The binder covers a patch on Amoebiasin-1, a putative protein from Entamoeba invadens. The surface is mostly beta strand, with a mix of hydrophobic, small polar and acidic side chains. Every structure and every binding verdict here comes from computation, and none from measurement.

Target sequence: MSLTEKNNGQTIQMTFGQKQKITLNGNPTTGYSWMVIESTGVTADIDYVQDPCEPGMCGVPGTYTITLTATQRGEGQIVLAYKRAWETKAPASKFSLKLSIL

Starting binder, a 64-residue minibinder: GKSIMELFEEAIEEIKREHPNTPLEYQINEETNELAVRAGNETYYFKADAKTGEIRLFYIQRFR

Predicted starting complex, target first:
């Protein structure tokens, strides 16, 4: 089961070694992408797949799937930001979870 | 000990060995001691720690 924007800011329970998916929207043709700002107690793997589009209708948004793997018991965190790489300005969006890893 | 740049060079060489037929591109953020290495549709993000002289793979991003 995948978490979405509706779960932003929530506390999620995981067990050691568990994988948890997060699904967020984005469009990297704009230069923005979901980037990891902070990860504690988990590792993250980010996959982007563009939404299906008809030939000639390129540049549409798509879906980021962030897969967390719990690597450390205790309190953890994941903070993602939708931003251009290396920019220091406030990101366009943030997504975070607090993690309780058993 | 190894410098931050030496750590980055070793990480780039590791990715090159894993992707011997793929041209690599990389960028360095000196403010955060981070390295991004792009191999085709994958980008590997590394973080180096000047105090410990260690570097770790932070996350991978894939575009499909």
């Amino acid at each position: 089961m995948s978490l979405t924007e509706k779960n932003n800011g929530q506390t999620i329970q995981m067990t050691f070694g568990q994988k948890q998916k997060i699904t967020l929207n984005g469009n990297p043709t704009t230069g923005y992408s979901w980037m990891v700002i902070e990860s504690t107690g988990v590792t993250a793997d980010i996959d982007y797949v563009q939404d299906p589009c008809e030939p000639g209708m390129c540049g549409v948004p798509g879906t980021y799937t962030i897969t967390l793997t719990a690597t450390q018991r205790g309190e953890g965190q994941i903070v993602l930001a939708y931003k251009r790489a290396w920019e220091t300005k406030a990101p366009a969006s943030k997504f975070s979870l607090k993690l309780s890893i058993l | 000990g190894k410098s931050i740049m030496e750590l980055f060079e070793e990480a780039i060489e590791e990715i090159k060995r894993e992707h011997p037929n793929t041209p690599l591109e990389y960028q360095i953020n000196e403010e955060t001691n981070e390295l991004a290495v792009r191999a085709g549709n994958e980008t590997y993000y590394f973080k180096a720690d000047a105090k410990t002289g260690e570097i770790r793979l932070f996350y991978i991003q894939r575009f499909r």

Each candidate is compared with the parent sequence, meaning the best design so far. Substitutions are always in the binder.

## Candidate 1: Y59K

Binder Y59 sits in strand 4, with no contacts to assign because the starting design has no reliable docked pose. Flagging Y59K as probably looser than the parent sequence. The candidate also lacks a dependable pose, so contacts cannot explain the drop.

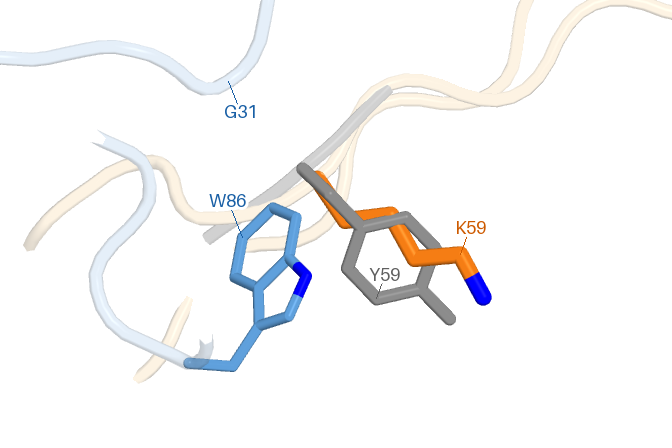
Y59K with target G31 and W86, the two binders superimposed; close-ups show the old side chain in gray, the new in orange and target residues in blue. The close-ups each come from a single predicted structure, whose polar contacts are dashed; the text goes by what most predictions agree on, which may be fewer bonds.

## Candidate 2: E34I

Consider E34I, in strand 2 of the same unplaced parent. It is predicted to leave binding about where it was. Trading this charge for a hydrophobic group yields no convincing pose, and the starting sequence stays.

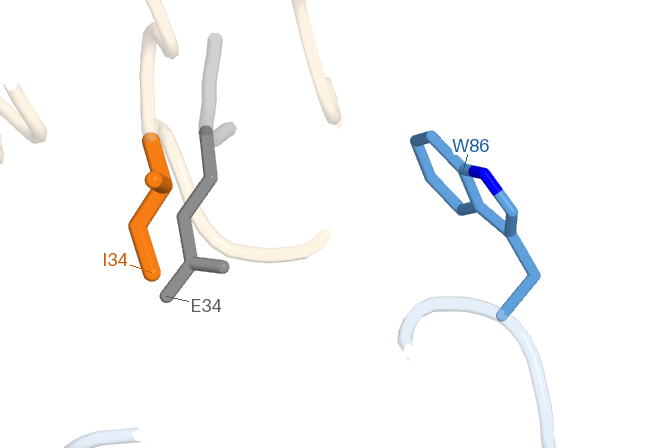
E34I with target W86.

## Candidate 3: Q61M

Binder Q61, in strand 4, likewise has no known partners. With Q61M, engagement with the target will likely be enhanced. A pose emerges in which M61 rests against target I46 and Y64, and a flexible, nonpolar side chain plausibly suits that pair better than an amide. M61 is carried forward.

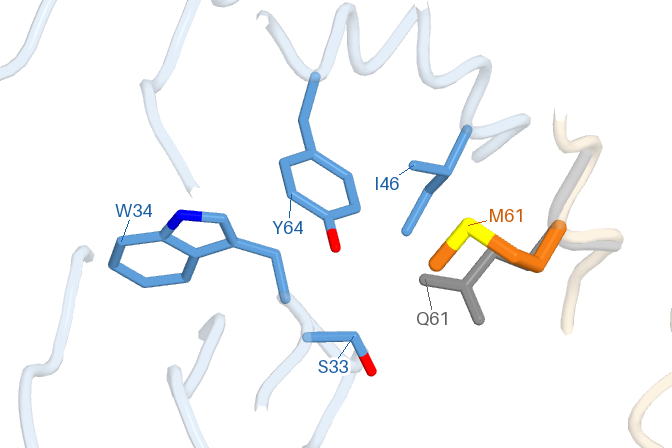
Q61M with target S33, W34, I46 and Y64.

## Candidate 4: R56S and M61E

In strand 4, binder R56 grazes target S39, while M61 lies against target I46 and Y64. This pair is flagged as probably far looser than the parent sequence. The model no longer places the binder reliably. A charge against hydrophobic partners is the natural suspect, though the two substitutions are not separated.

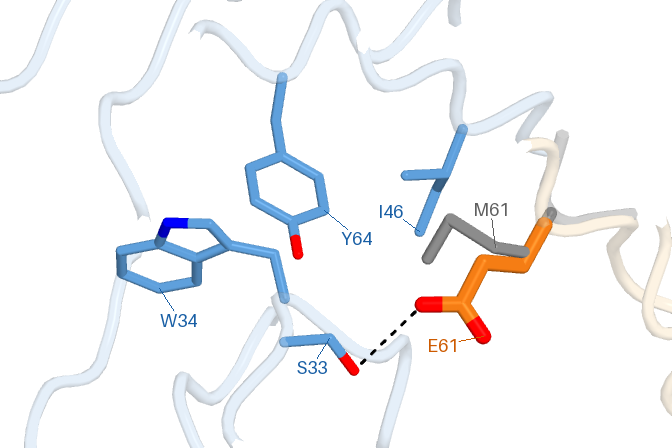
M61E with target S33, W34, I46 and Y64.

## Candidate 5: F58M

Consider F58M, which replaces a strand 4 ring resting on target V36. Predicted binding worsens. M58 only brushes target V36 and A44, so thinner packing may be the cost in this particular parent.

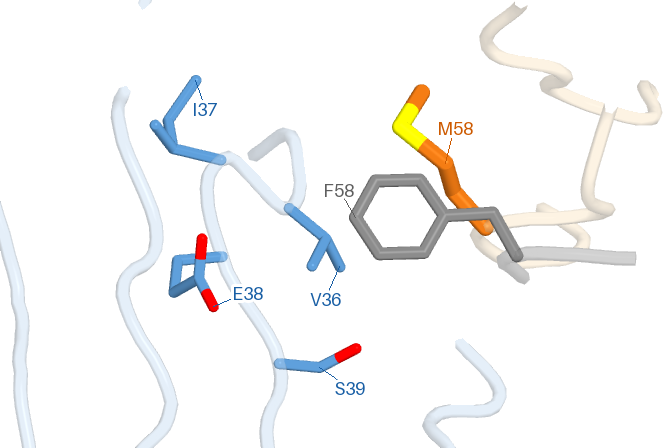
F58M with target V36, I37, E38 and S39.

## Candidate 6: Y59W and I60T

Binder Y59 contacts target V36, A44 and I46, and its neighbor I60 makes a backbone hydrogen bond with target I46. If the binder takes on both substitutions, its engagement will likely be greatly enhanced.

W59 keeps those partners and adds target M35. T60 pairs its backbone with both A44 and I46 and hydrogen-bonds to target D45. Binder F58 gains a backbone bond with target A44, and R56 bonds to the backbone of target S39. Binder Y45 loses target M35, and R62 loses a salt bridge with target D45.

The larger ring, the new hydroxyl and the longer strand pairing could all contribute, so neither substitution gets sole credit. Both are carried forward.

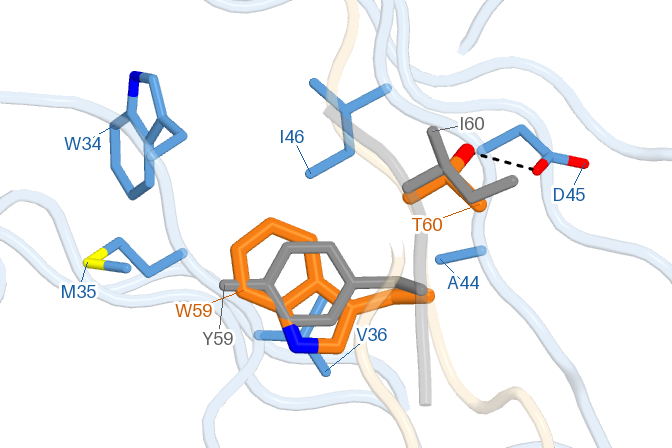
Y59W and I60T with target W34, M35, V36, A44, D45 and I46.

## Candidate 7: W59F and R64S

Binder W59 covers target M35, V36, A44 and I46. R64, in the terminal loop, forms a salt bridge with target D47, contacts V49 and pairs its backbone with Y48. The flag here is probably looser than the parent sequence.

F59 keeps the same partners, but S64 retains only the backbone bond, and F58 loses its bond to target A44. Binder Q27 and N29 pick up target W86, and Y45 regains M35, apparently without compensating. Either the smaller ring or the shortened terminal side chain could be responsible.

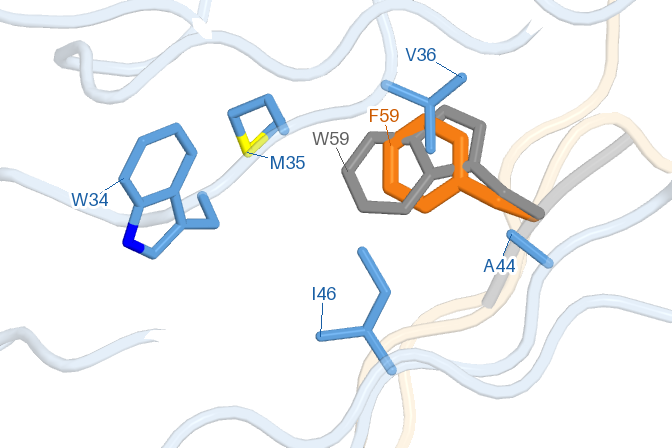
W59F with target W34, M35, V36, A44 and I46.

## Candidate 8: R56Y

Consider R56Y, which removes an arginine bonded to the backbone of target S39. It is expected to leave binding about the same. Y56 finds no lasting partner, suggesting that this peripheral hydrogen bond is worth little. The parent stays.

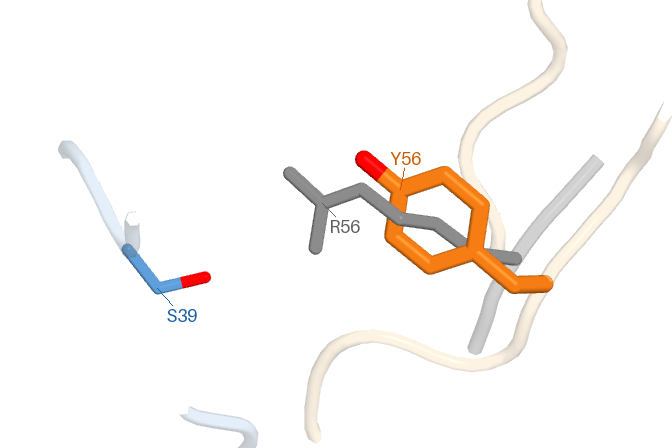
R56Y with target S39.

## Candidate 9: R62H and F63M

In strand 4, binder R62 pairs its backbone with target I46 and Y48, and F63 lies against target P28 and Y48. With both substitutions, engagement will likely be impaired. All those contacts survive, and H62 adds target D47, so the contacts offer no explanation. Methionine may fit proline and tyrosine less well than a flat ring does, but that is not isolated.

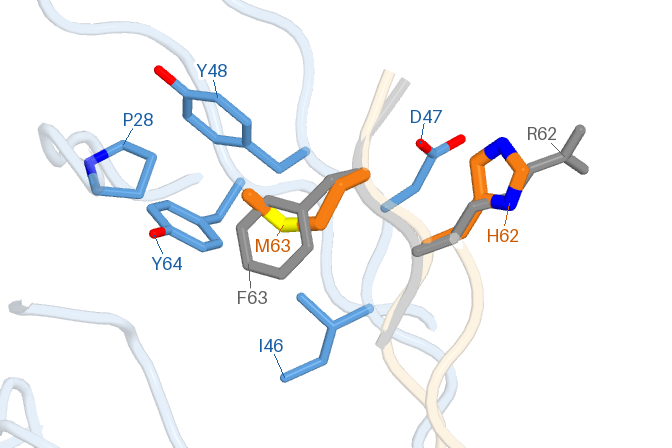
R62H and F63M with target P28, I46, D47, Y48 and Y64.

## Candidate 10: F58E

Binder F58 now touches target V36 and S39, with a backbone bond to A44. Flagging F58E as probably indistinguishable from the parent sequence. E58 keeps the backbone bond and hydrogen-bonds to target S39, while binder R56 loses its bond there. With the strand pairing extended, the ring may matter less than it did for F58M. F58 is retained.

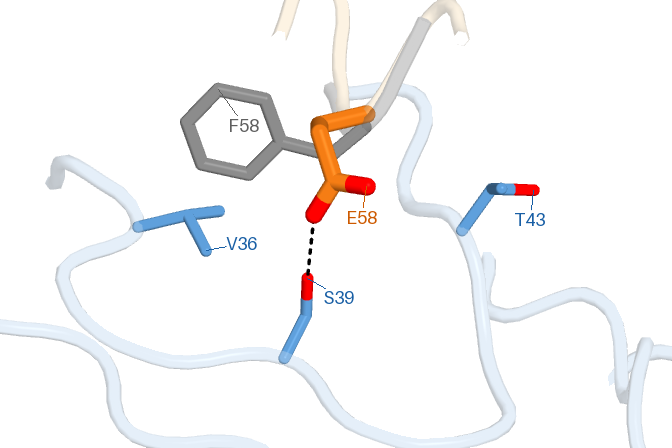
F58E with target V36, S39 and T43.

## Candidate 11: R64H

Consider R64H, at the residue that bridges to target D47, contacts V49 and pairs with the Y48 backbone. It is predicted to improve binding. H64 trades the salt bridge for a hydrogen bond and packing against D47, and keeps the other contacts. A compact polar ring may fit here more snugly than a long, mobile arginine. H64 joins the parent sequence.

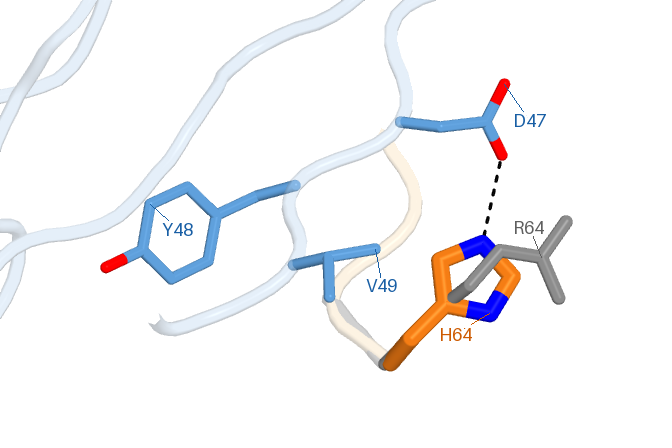
R64H with target D47, Y48 and V49.

## Candidate 12: R62W

Binder R62 meets target I46 and Y48 through backbone hydrogen bonds alone. If the binder takes on R62W, its engagement will likely be severely impaired. No trustworthy pose remains. The bulky ring may disturb the strand pairing, though there are no contacts to confirm it.

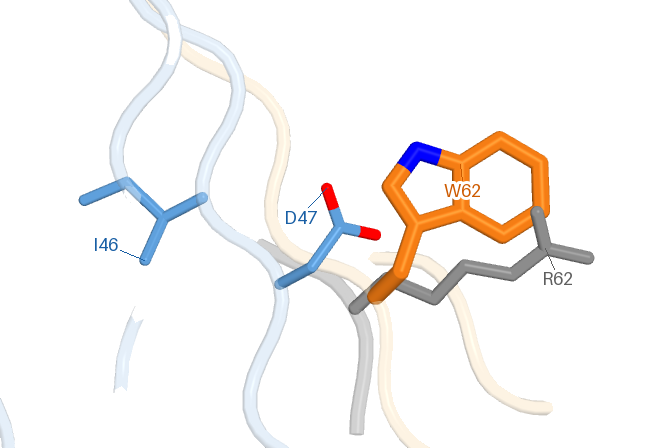
R62W with target I46 and D47, the two designs superimposed.

## Candidate 13: M61Q

This substitution restores the original glutamine where binder M61 sits against target I46 and Y64. It is flagged as probably far looser than the parent sequence. Q61 keeps I46 and hydrogen-bonds to the backbone of target W34, but loses Y64. Together with candidate 3, this suggests that hydrophobic packing here outweighs an extra polar bond.

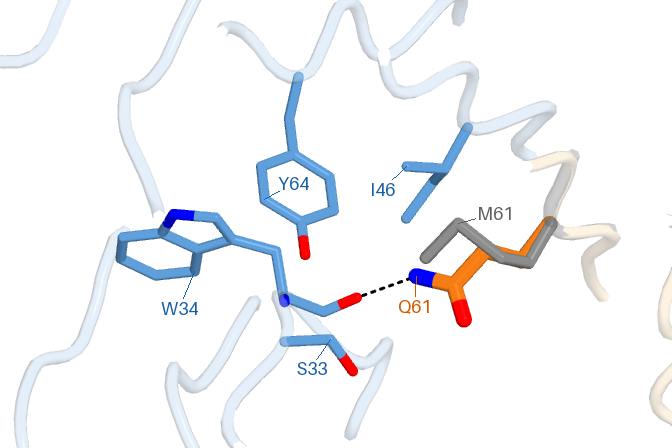
M61Q with target S33, W34, I46 and Y64.

## Candidate 14: R62K

Consider R62K, again at the residue paired with the target I46 and Y48 backbone. Predicted binding is essentially unchanged, and R62 stays. K62 keeps both bonds. A long, flexible, positive side chain may be what suits the neighborhood of target D45 and D47, even without a steady salt bridge.

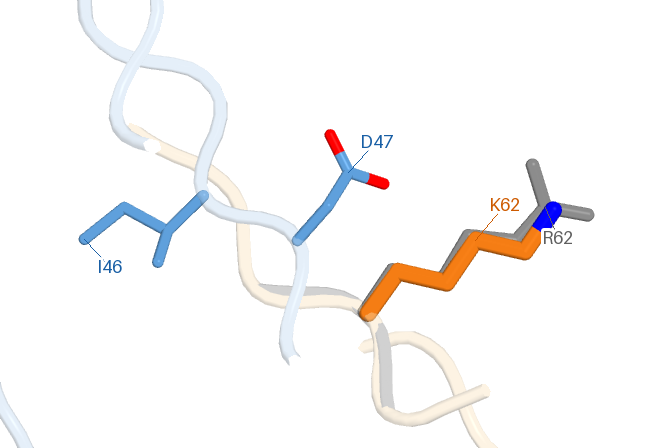
R62K with target I46 and D47.

## Candidate 15: F63T

Binder F63 rests on target P28 and Y48. With F63T, engagement will likely be impaired. T63 loses P28 and only skims Y48, and binder H64 stops packing against target D47. The ring probably both covers this patch and steadies the end of the chain.

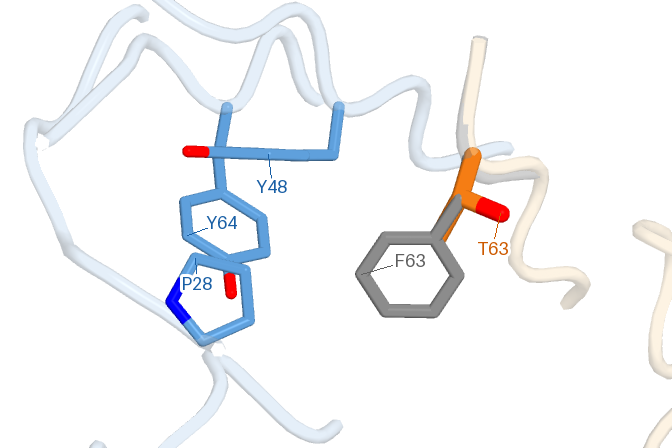
F63T with target P28, Y48 and Y64.

## Candidate 16: R62S and F63I

These substitutions change binder R62, paired with target I46 and Y48, and F63, which covers target P28 and Y48. The pair is flagged as probably far looser than the parent sequence. The binder has no reliable placement. Losing the long positive side chain, the ring, or both could account for it.

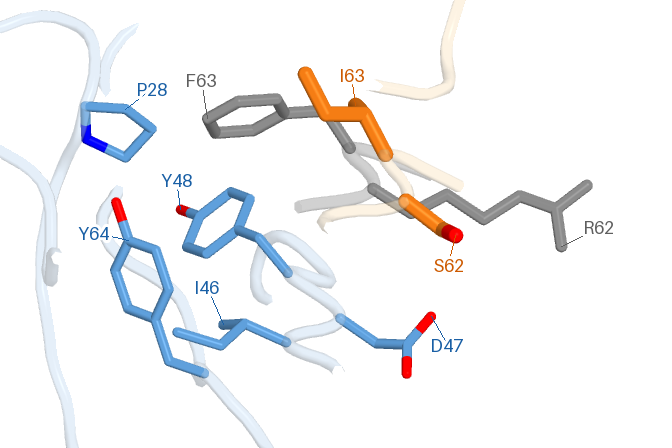
R62S and F63I with target P28, I46, D47, Y48 and Y64.

## Candidate 17: F58A

Consider F58A, which trims a residue touching target V36 and backbone-bonded to A44. It is expected to leave binding much the same. A58 keeps only the backbone bond, which, as with F58E, appears sufficient in this context. The parent is unchanged.

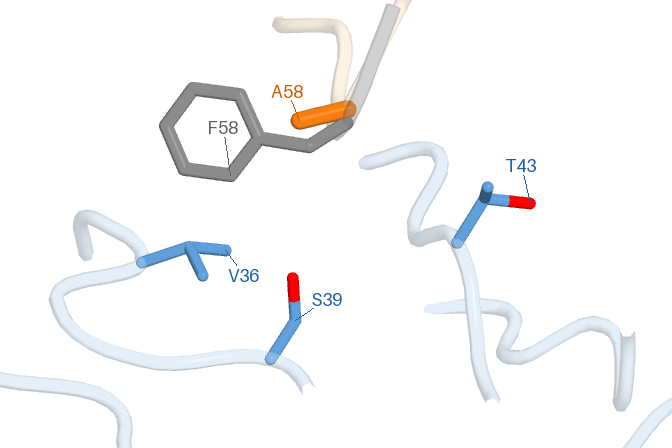
F58A with target V36, S39 and T43.

## What this target wants

The best design is candidate 11, carrying Y59W, I60T, Q61M and R64H. It has a confidently modelled interface and is predicted to bind far better than the start.

Final sequence: GKSIMELFEEAIEEIKREHPNTPLEYQINEETNELAVRAGNETYYFKADAKTGEIRLFWTMRFH

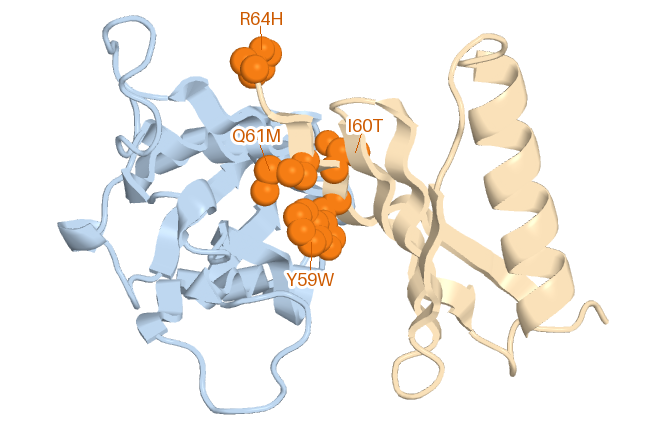
The final complex, with the target in pale blue, the binder in pale orange and side chains that differ from the start as orange spheres.

The predictions favor a binder strand that pairs its backbone with target A44, I46 and Y48, with positions 59 to 64 carrying the interface. They favor methionine at 61 against target I46 and Y64, and phenylalanine at 63 against target P28 and Y48. Tryptophan at 59, over target M35, V36, A44 and I46, and threonine at 60, bonded to target D45, are supported as a pair. Position 62 does best with arginine or lysine, and 64 with histidine beside target D47 and V49.

Once the strand is paired, binder positions 56 and 58 appear tolerant. The predictions argue against polar side chains at 61, tryptophan at 62 and giving up the ring at 63.